# Tuning a nanobody against Algoriphagus YjbR

The starting design is a nanobody (VHH) modelled against the YjbR protein from Algoriphagus. Its V33, F37, A96, W98, E103 and W105 gather around target F23, while CDR1 and CDR3 meet at target W72. CDR2 faces a polar stretch that includes target E24, D39, Q42 and K44. All structures here are computer models, and the binding effects are predictions from scoring them, not measurements.

Target sequence: MATLELFRSICMILPRVEEVKHFEIISFRVKKRVFATIDPKQDKASLKFSLEDQTTFGLIDKSMIYPVPNKWGKEGWTTVELKKVNIDLLKELLSTAYQTVITSEQG

Starting binder: EVQLVESGGGLVQTGDSLRLSCAASGSDANPIVMAWFRQAPGKQRELVARVDLQLNPVYADFAKVRFTISRDTAKQTVYLQMSSLRPEDTAVYYCAVWQFGDEYWGQGTQVTVSS

Numbering is sequential along each chain, with no antibody scheme. Changes are always in the binder, and each variant is compared with the reference, the best design so far.

## 1. L53S, V97D, F100L

L53 grazes target V68, P69 and N70, V97 brushes target F23, and F100 packs against target S46, V68, W72 and W77. The variant scores below the reference. L100 keeps only the tryptophans, so it may underfill this site, though the other changes could contribute.

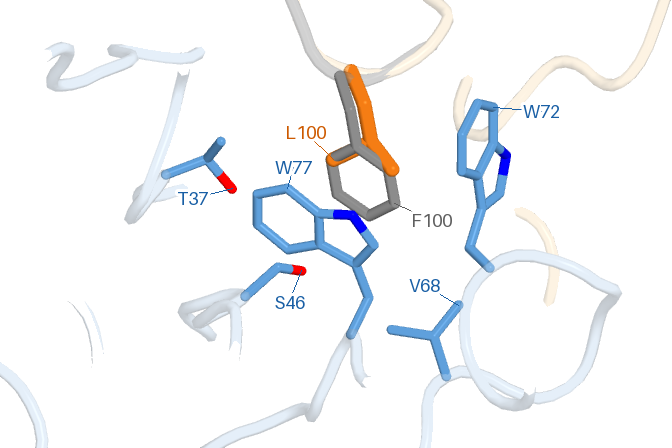
F100L by target S46, V68, W72 and W77, with the old side chain gray, the new orange and target residues blue. The close-ups each come from a single predicted structure, whose polar contacts are dashed; only those that persist from model to model count as bonds in the text.

## 2. R50N, N56D, F100W

R50 forms salt bridges with target E24 and D39, N56 has a backbone hydrogen bond with target Q42, and F100 lies against the target tryptophans. This combination is predicted to bind far worse. The model finds no reliable placement, so contacts cannot explain the drop.

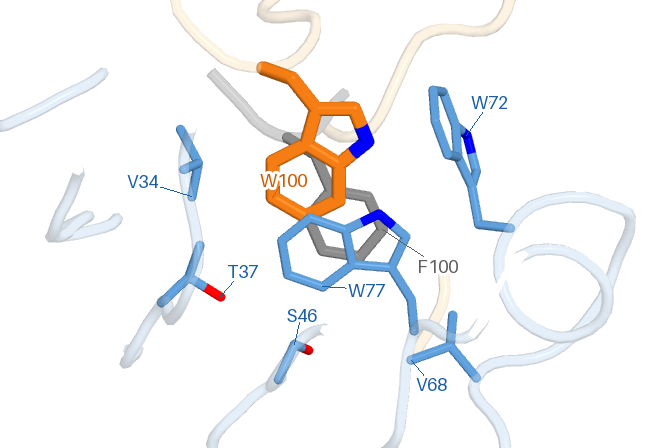
F100W by target V68, W72 and W77.

## 3. N30M, N56L, Q99L

N30 touches target K71 and W72, with a backbone hydrogen bond to the latter. N56 bonds to target Q42, and Q99 rests on W72. The predicted effect is strongly negative. Both backbone bonds disappear and L99 loses steady contact. Binder R50 and D52 also end up near like charges, target K41 and D39, suggesting a less favorable seating.

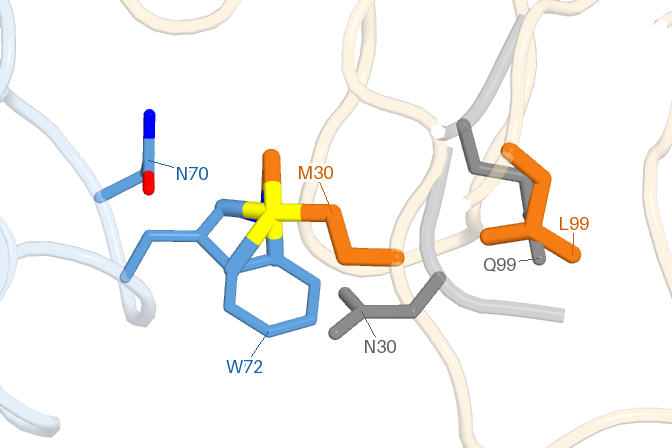
N30M and Q99L by target N70 and W72, with the old binder overlaid on the new pose.

## 4. A96E, F100M

A96 sits against target F23, and F100 spans target S46, V68, W72 and W77. Together these changes score far below the reference. E96 hydrogen-bonds to target H22, but binder W98 and E103 come off F23, perhaps displaced by the larger, charged neighbor. M100 retains only the tryptophans.

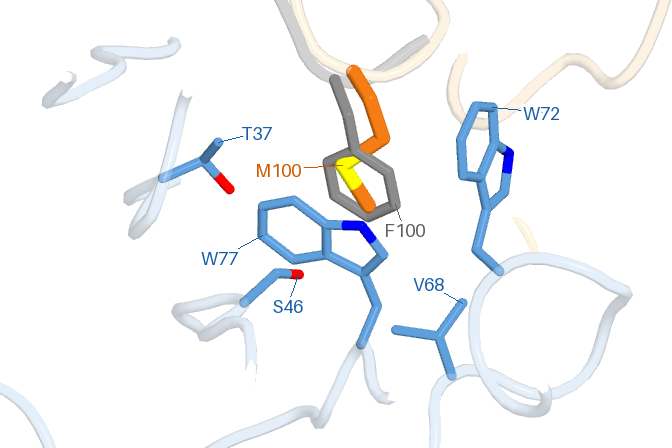
F100M by target S46, V68, W72 and W77.

## 5. R50H

R50 pairs with both target E24 and D39. This single change is predicted to weaken binding greatly. H50 merely rests against E24. Shorter and mostly neutral, histidine probably lacks the reach and charge to serve two carboxylates.

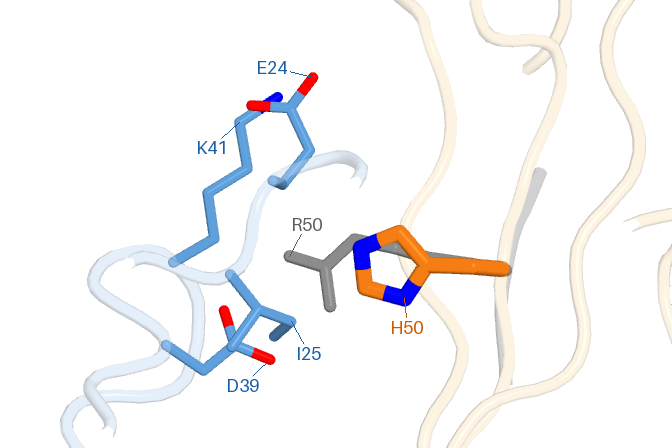
R50H by target E24 and D39.

## 6. N30D, Q99E, F100Y

All three original residues touch target W72, with N30 also on K71 and F100 on S46, V68 and W77. The variant scores above the reference and replaces it. D30 adds hydrogen bonds to target N70 and W72, E99 stays on W72, and Y100 trades V68 for T37 while hydrogen-bonding to S46. Binder D28 gains a backbone bond with target K71. The richer polar network may help, but no single change can take the credit.

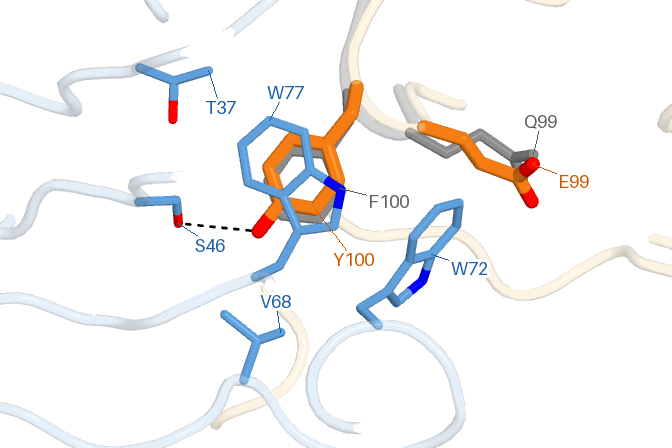
F100Y and Q99E by target T37, S46, W72 and W77.

## 7. D28N, N56E, E103S

D28 has its backbone bond with target K71, N56 now only skims target Q42 and K44, and E103 hydrogen-bonds to target H22 while touching F23. The predicted effect is negative. E56 gains a salt bridge with K44, but S103 loses the H22 bond and binder D30 loosens from target W72. Those losses may outweigh the new pair.

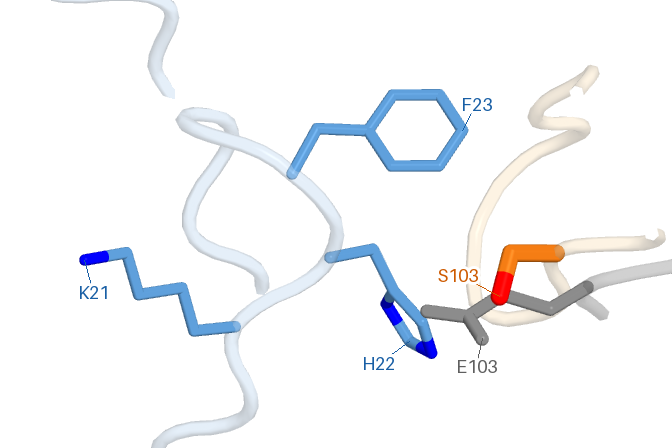
E103S by target H22 and F23.

## 8. G101E

G101 makes only glancing contact with target H22 and V34. With glutamate here, the design is predicted to bind better and becomes the reference. E101 forms a salt bridge with target R33, packs against R33 and V34, and hydrogen-bonds to the V34 backbone. It also makes a backbone bond with target R29. The acid apparently reaches a basic patch that glycine left unused.

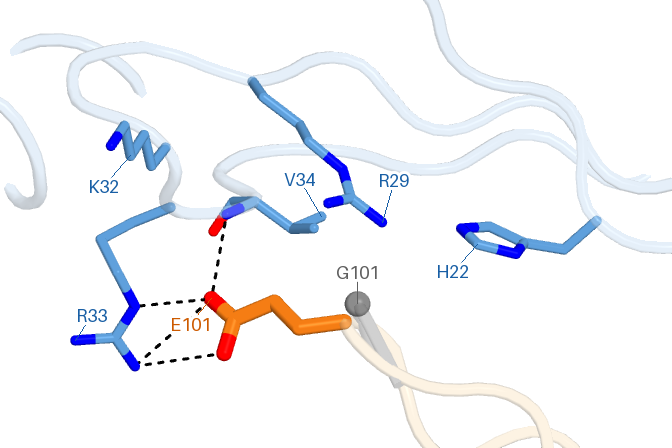
G101E by target R29, R33 and V34.

## 9. Y100W, E101A

Y100 lies against target T37, S46, W72 and W77, and E101 engages target R29, R33 and V34. The pair scores below the reference. W100 keeps the packing and adds target V68, though without the S46 hydrogen bond. A101 gives up the salt bridge and hydrogen bonds, the likelier cost given variant 8.

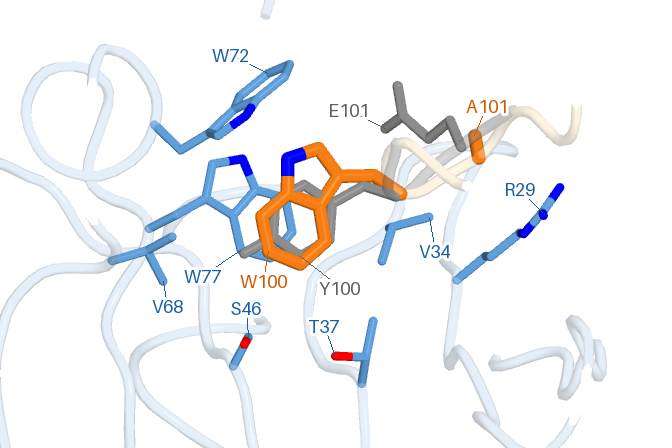
Y100W and E101A by target R29, V34, S46 and W72.

## 10. D28N, R50N, N56S

D28 and N56 make backbone bonds with target K71 and Q42 respectively, and R50 bridges target E24 and D39. These changes are predicted to weaken binding. Both backbone bonds survive, but N50 hardly reaches the target. The missing salt bridges are the main suspect, as with R50H.

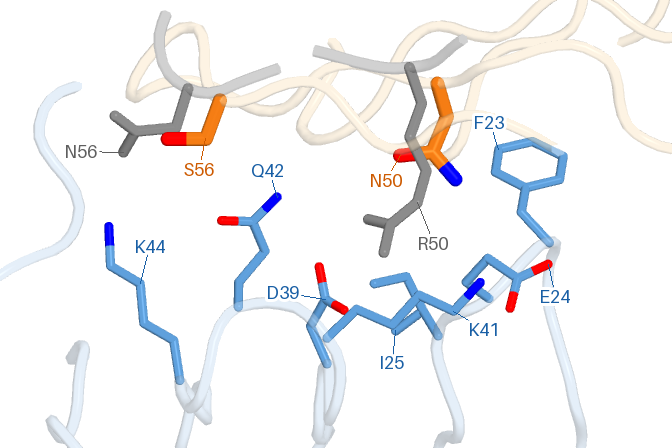
R50N and N56S by target E24, D39 and Q42.

## 11. D28T

D28 meets target K71 through a backbone hydrogen bond. The variant scores about level with the reference, which stays. T28 keeps that bond, so the acidic side chain seems dispensable.

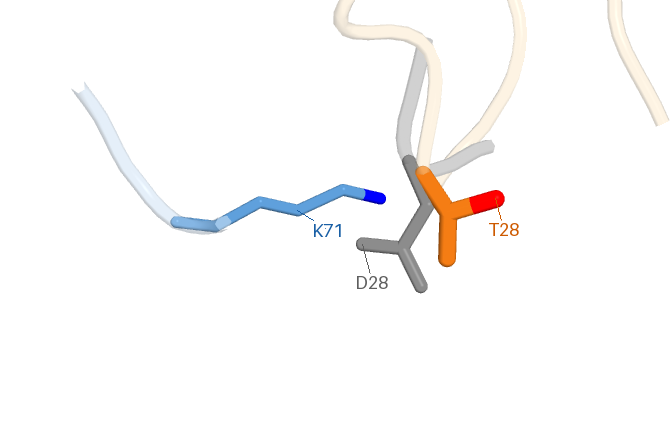
D28T by target K71.

## 12. D30E, R50A

D30 nestles against target N70, K71 and W72, and R50 holds target E24 and D39. Here the predicted effect is strongly negative. The longer E30 keeps the N70 hydrogen bond but no longer packs against W72. A50 abandons both acids and binder D52 sits close to D39, so uncompensated negative charge is a plausible cause.

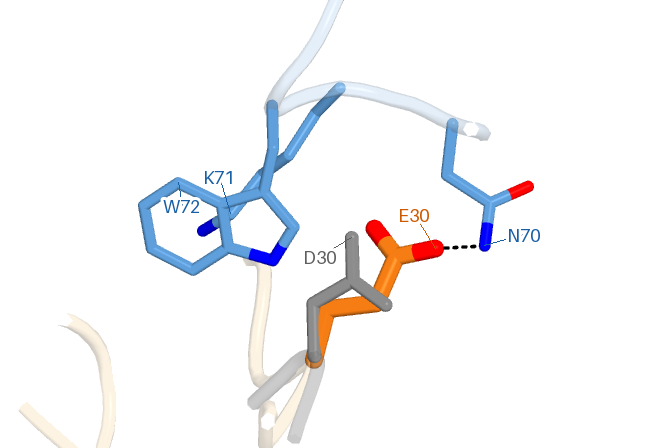
D30E by target N70, K71 and W72.

## 13. D30N, Q54S

D30 hydrogen-bonds to target N70 and W72, and Q54 to target K44. Predicted binding is essentially unchanged, and the reference stays. N30 retains the N70 bond and the backbone bond with W72, while S54 still reaches K44. Neutral polar groups appear adequate at both sites.

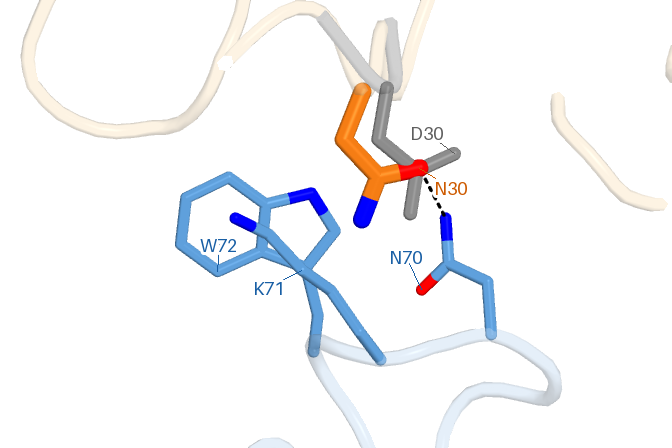
D30N by target N70, K71 and W72.

## 14. V33N, R50D, A96S

V33 and A96 flank target F23, while R50 pairs with target E24 and D39. The result scores far below the reference. All three new residues touch F23, but the salt bridges are gone. An acid beside two target acids is probably costly, and polar groups may suit the phenyl ring poorly.

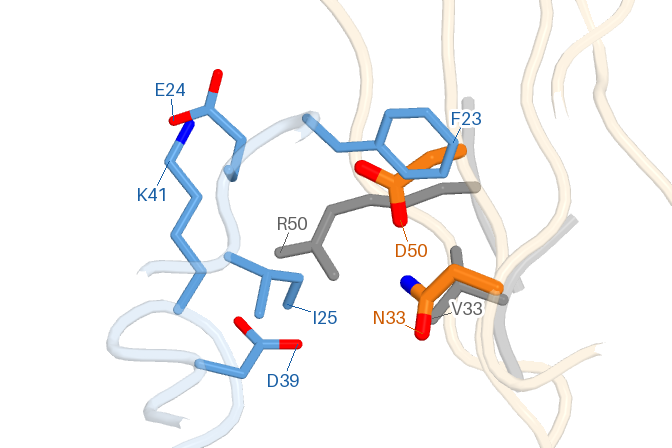
R50D and V33N by target F23, E24 and D39.

## 15. D30L, L53F, Y100L

D30 bonds to target N70 and W72, L53 rests on target P69, and Y100 occupies the site by target S46, W72 and W77. This variant is predicted to bind much worse. F53 moves onto S46, V68 and W72 while L100 leaves that site, and binder E101 loses its salt bridge with target R33. L30 makes no hydrogen bonds. The new ring apparently cannot compensate for a displaced CDR3.

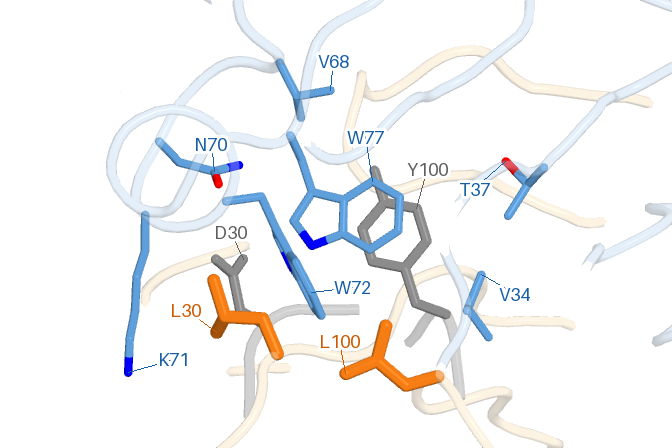
Y100L and D30L by target N70, K71, W72 and W77.

## 16. V33F, A35M, E99A

V33 and A35 pack against target F23, and E99 against target W72. The set scores below the reference. F33 shifts to target I25, while M35 and A99 keep their partners. The contacts explain little, though extra bulk may crowd F23.

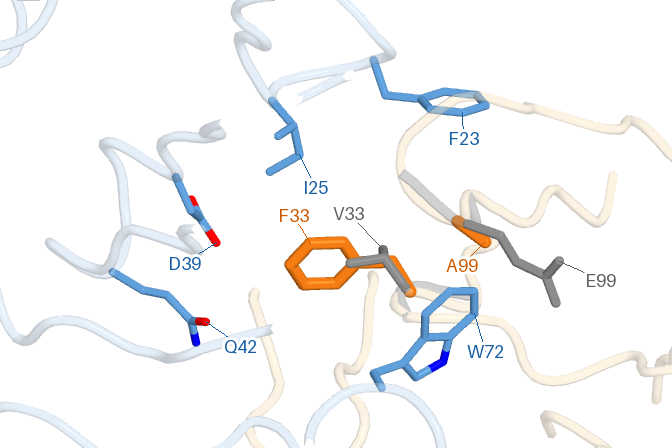
V33F and E99A by target F23, I25 and W72.

## 17. E101W, E103T

E101 grips target R33 and V34, and E103 contacts target H22 and F23. The predicted effect is negative. T103 preserves both contacts, whereas W101 turns toward target W72. Leaving the basic patch is the probable cost.

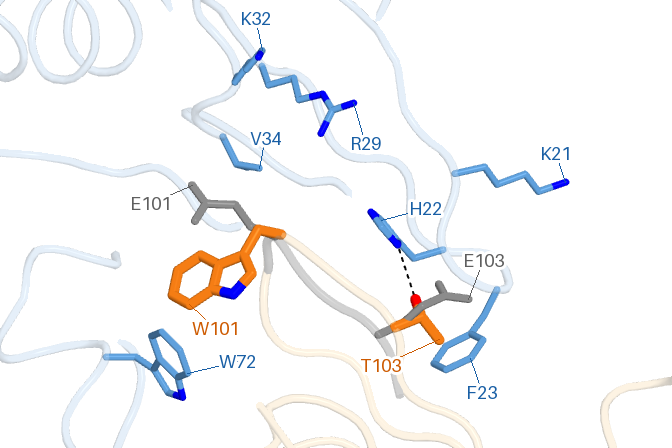
E101W and E103T by target H22, F23, V34 and W72.

## 18. Y100F

Y100 packs against target T37, S46, W72 and W77 and hydrogen-bonds to S46. Removing its hydroxyl has no clear predicted effect, so tyrosine stays. F100 touches the same four residues, suggesting that the ring does the work. The hydroxyl is therefore unlikely to explain variant 6.

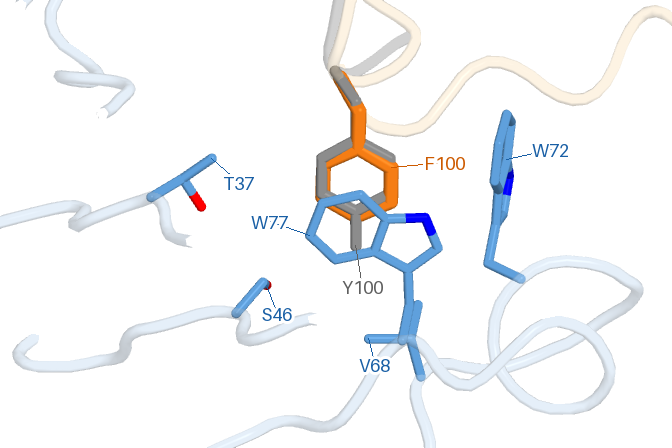
Y100F by target T37, S46, W72 and W77.

## 19. A29L, Q54D

A29 has no stable contact with the target, and Q54 hydrogen-bonds to target K44. The pair is predicted to strengthen binding and is kept. D54 makes a salt bridge with K44, the most direct explanation. L29 still lacks stable contact, but binder D30 rearranges along target N70 and K71, so an indirect effect on CDR1 is possible.

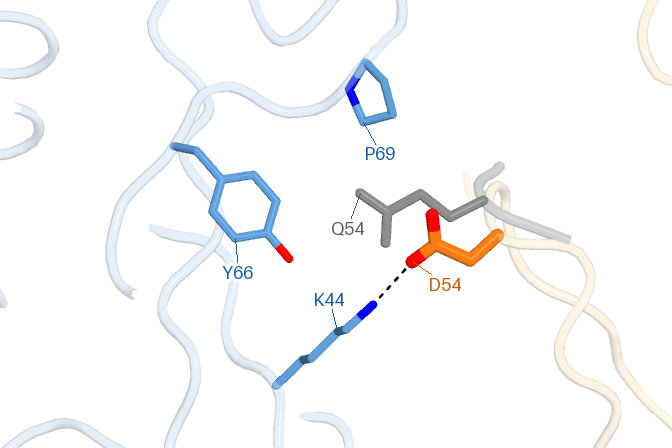
Q54D by target K44.

## The resulting design

Variant 19 is the overall best, carrying A29L, N30D, Q54D, Q99E, F100Y and G101E. It is predicted to bind far better than the start, with a confidently modelled interface.

Final binder: EVQLVESGGGLVQTGDSLRLSCAASGSDLDPIVMAWFRQAPGKQRELVARVDLDLNPVYADFAKVRFTISRDTAKQTVYLQMSSLRPEDTAVYYCAVWEYEDEYWGQGTQVTVSS

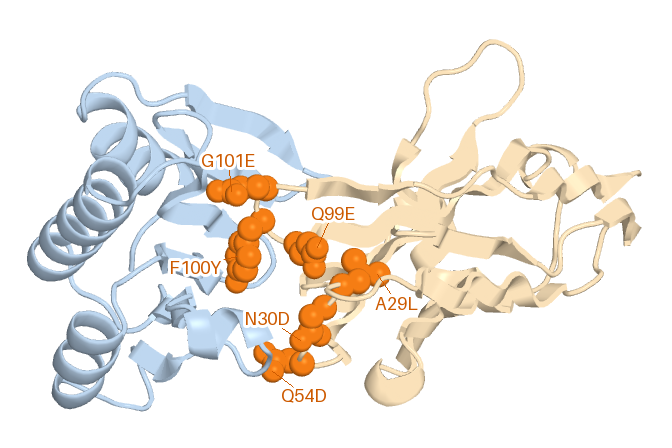
The final complex, with the target pale blue, the binder pale orange and changed side chains as orange spheres.

## What this target wants

The predictions favor charges matched to each patch. Arginine at binder 50 serves target E24 and D39, and every variant replacing it scores lower. Glutamate at 101 suits target R33 and V34. These two have support from single changes, whereas aspartate at 54, facing target K44, is tested only alongside A29L.

Two aromatic regions supply the packing. Against target W72 and W77, binder 100 does equally well with phenylalanine or tyrosine, and nearby 30 accepts aspartate or asparagine to hydrogen-bond with target N70. Around target F23, the models favor keeping the small, nonpolar V33, A35 and A96, surrounded by the untested F37, W98 and W105. Position 28 looks tolerant, since its contact uses the backbone.

Above all, the predictions argue against removing R50 or E101. More tentatively, because these changes come in combinations, avoid nonaromatic residues at 100, hydrophobic ones at 30, and extra bulk or polarity at 33, 35 and 96.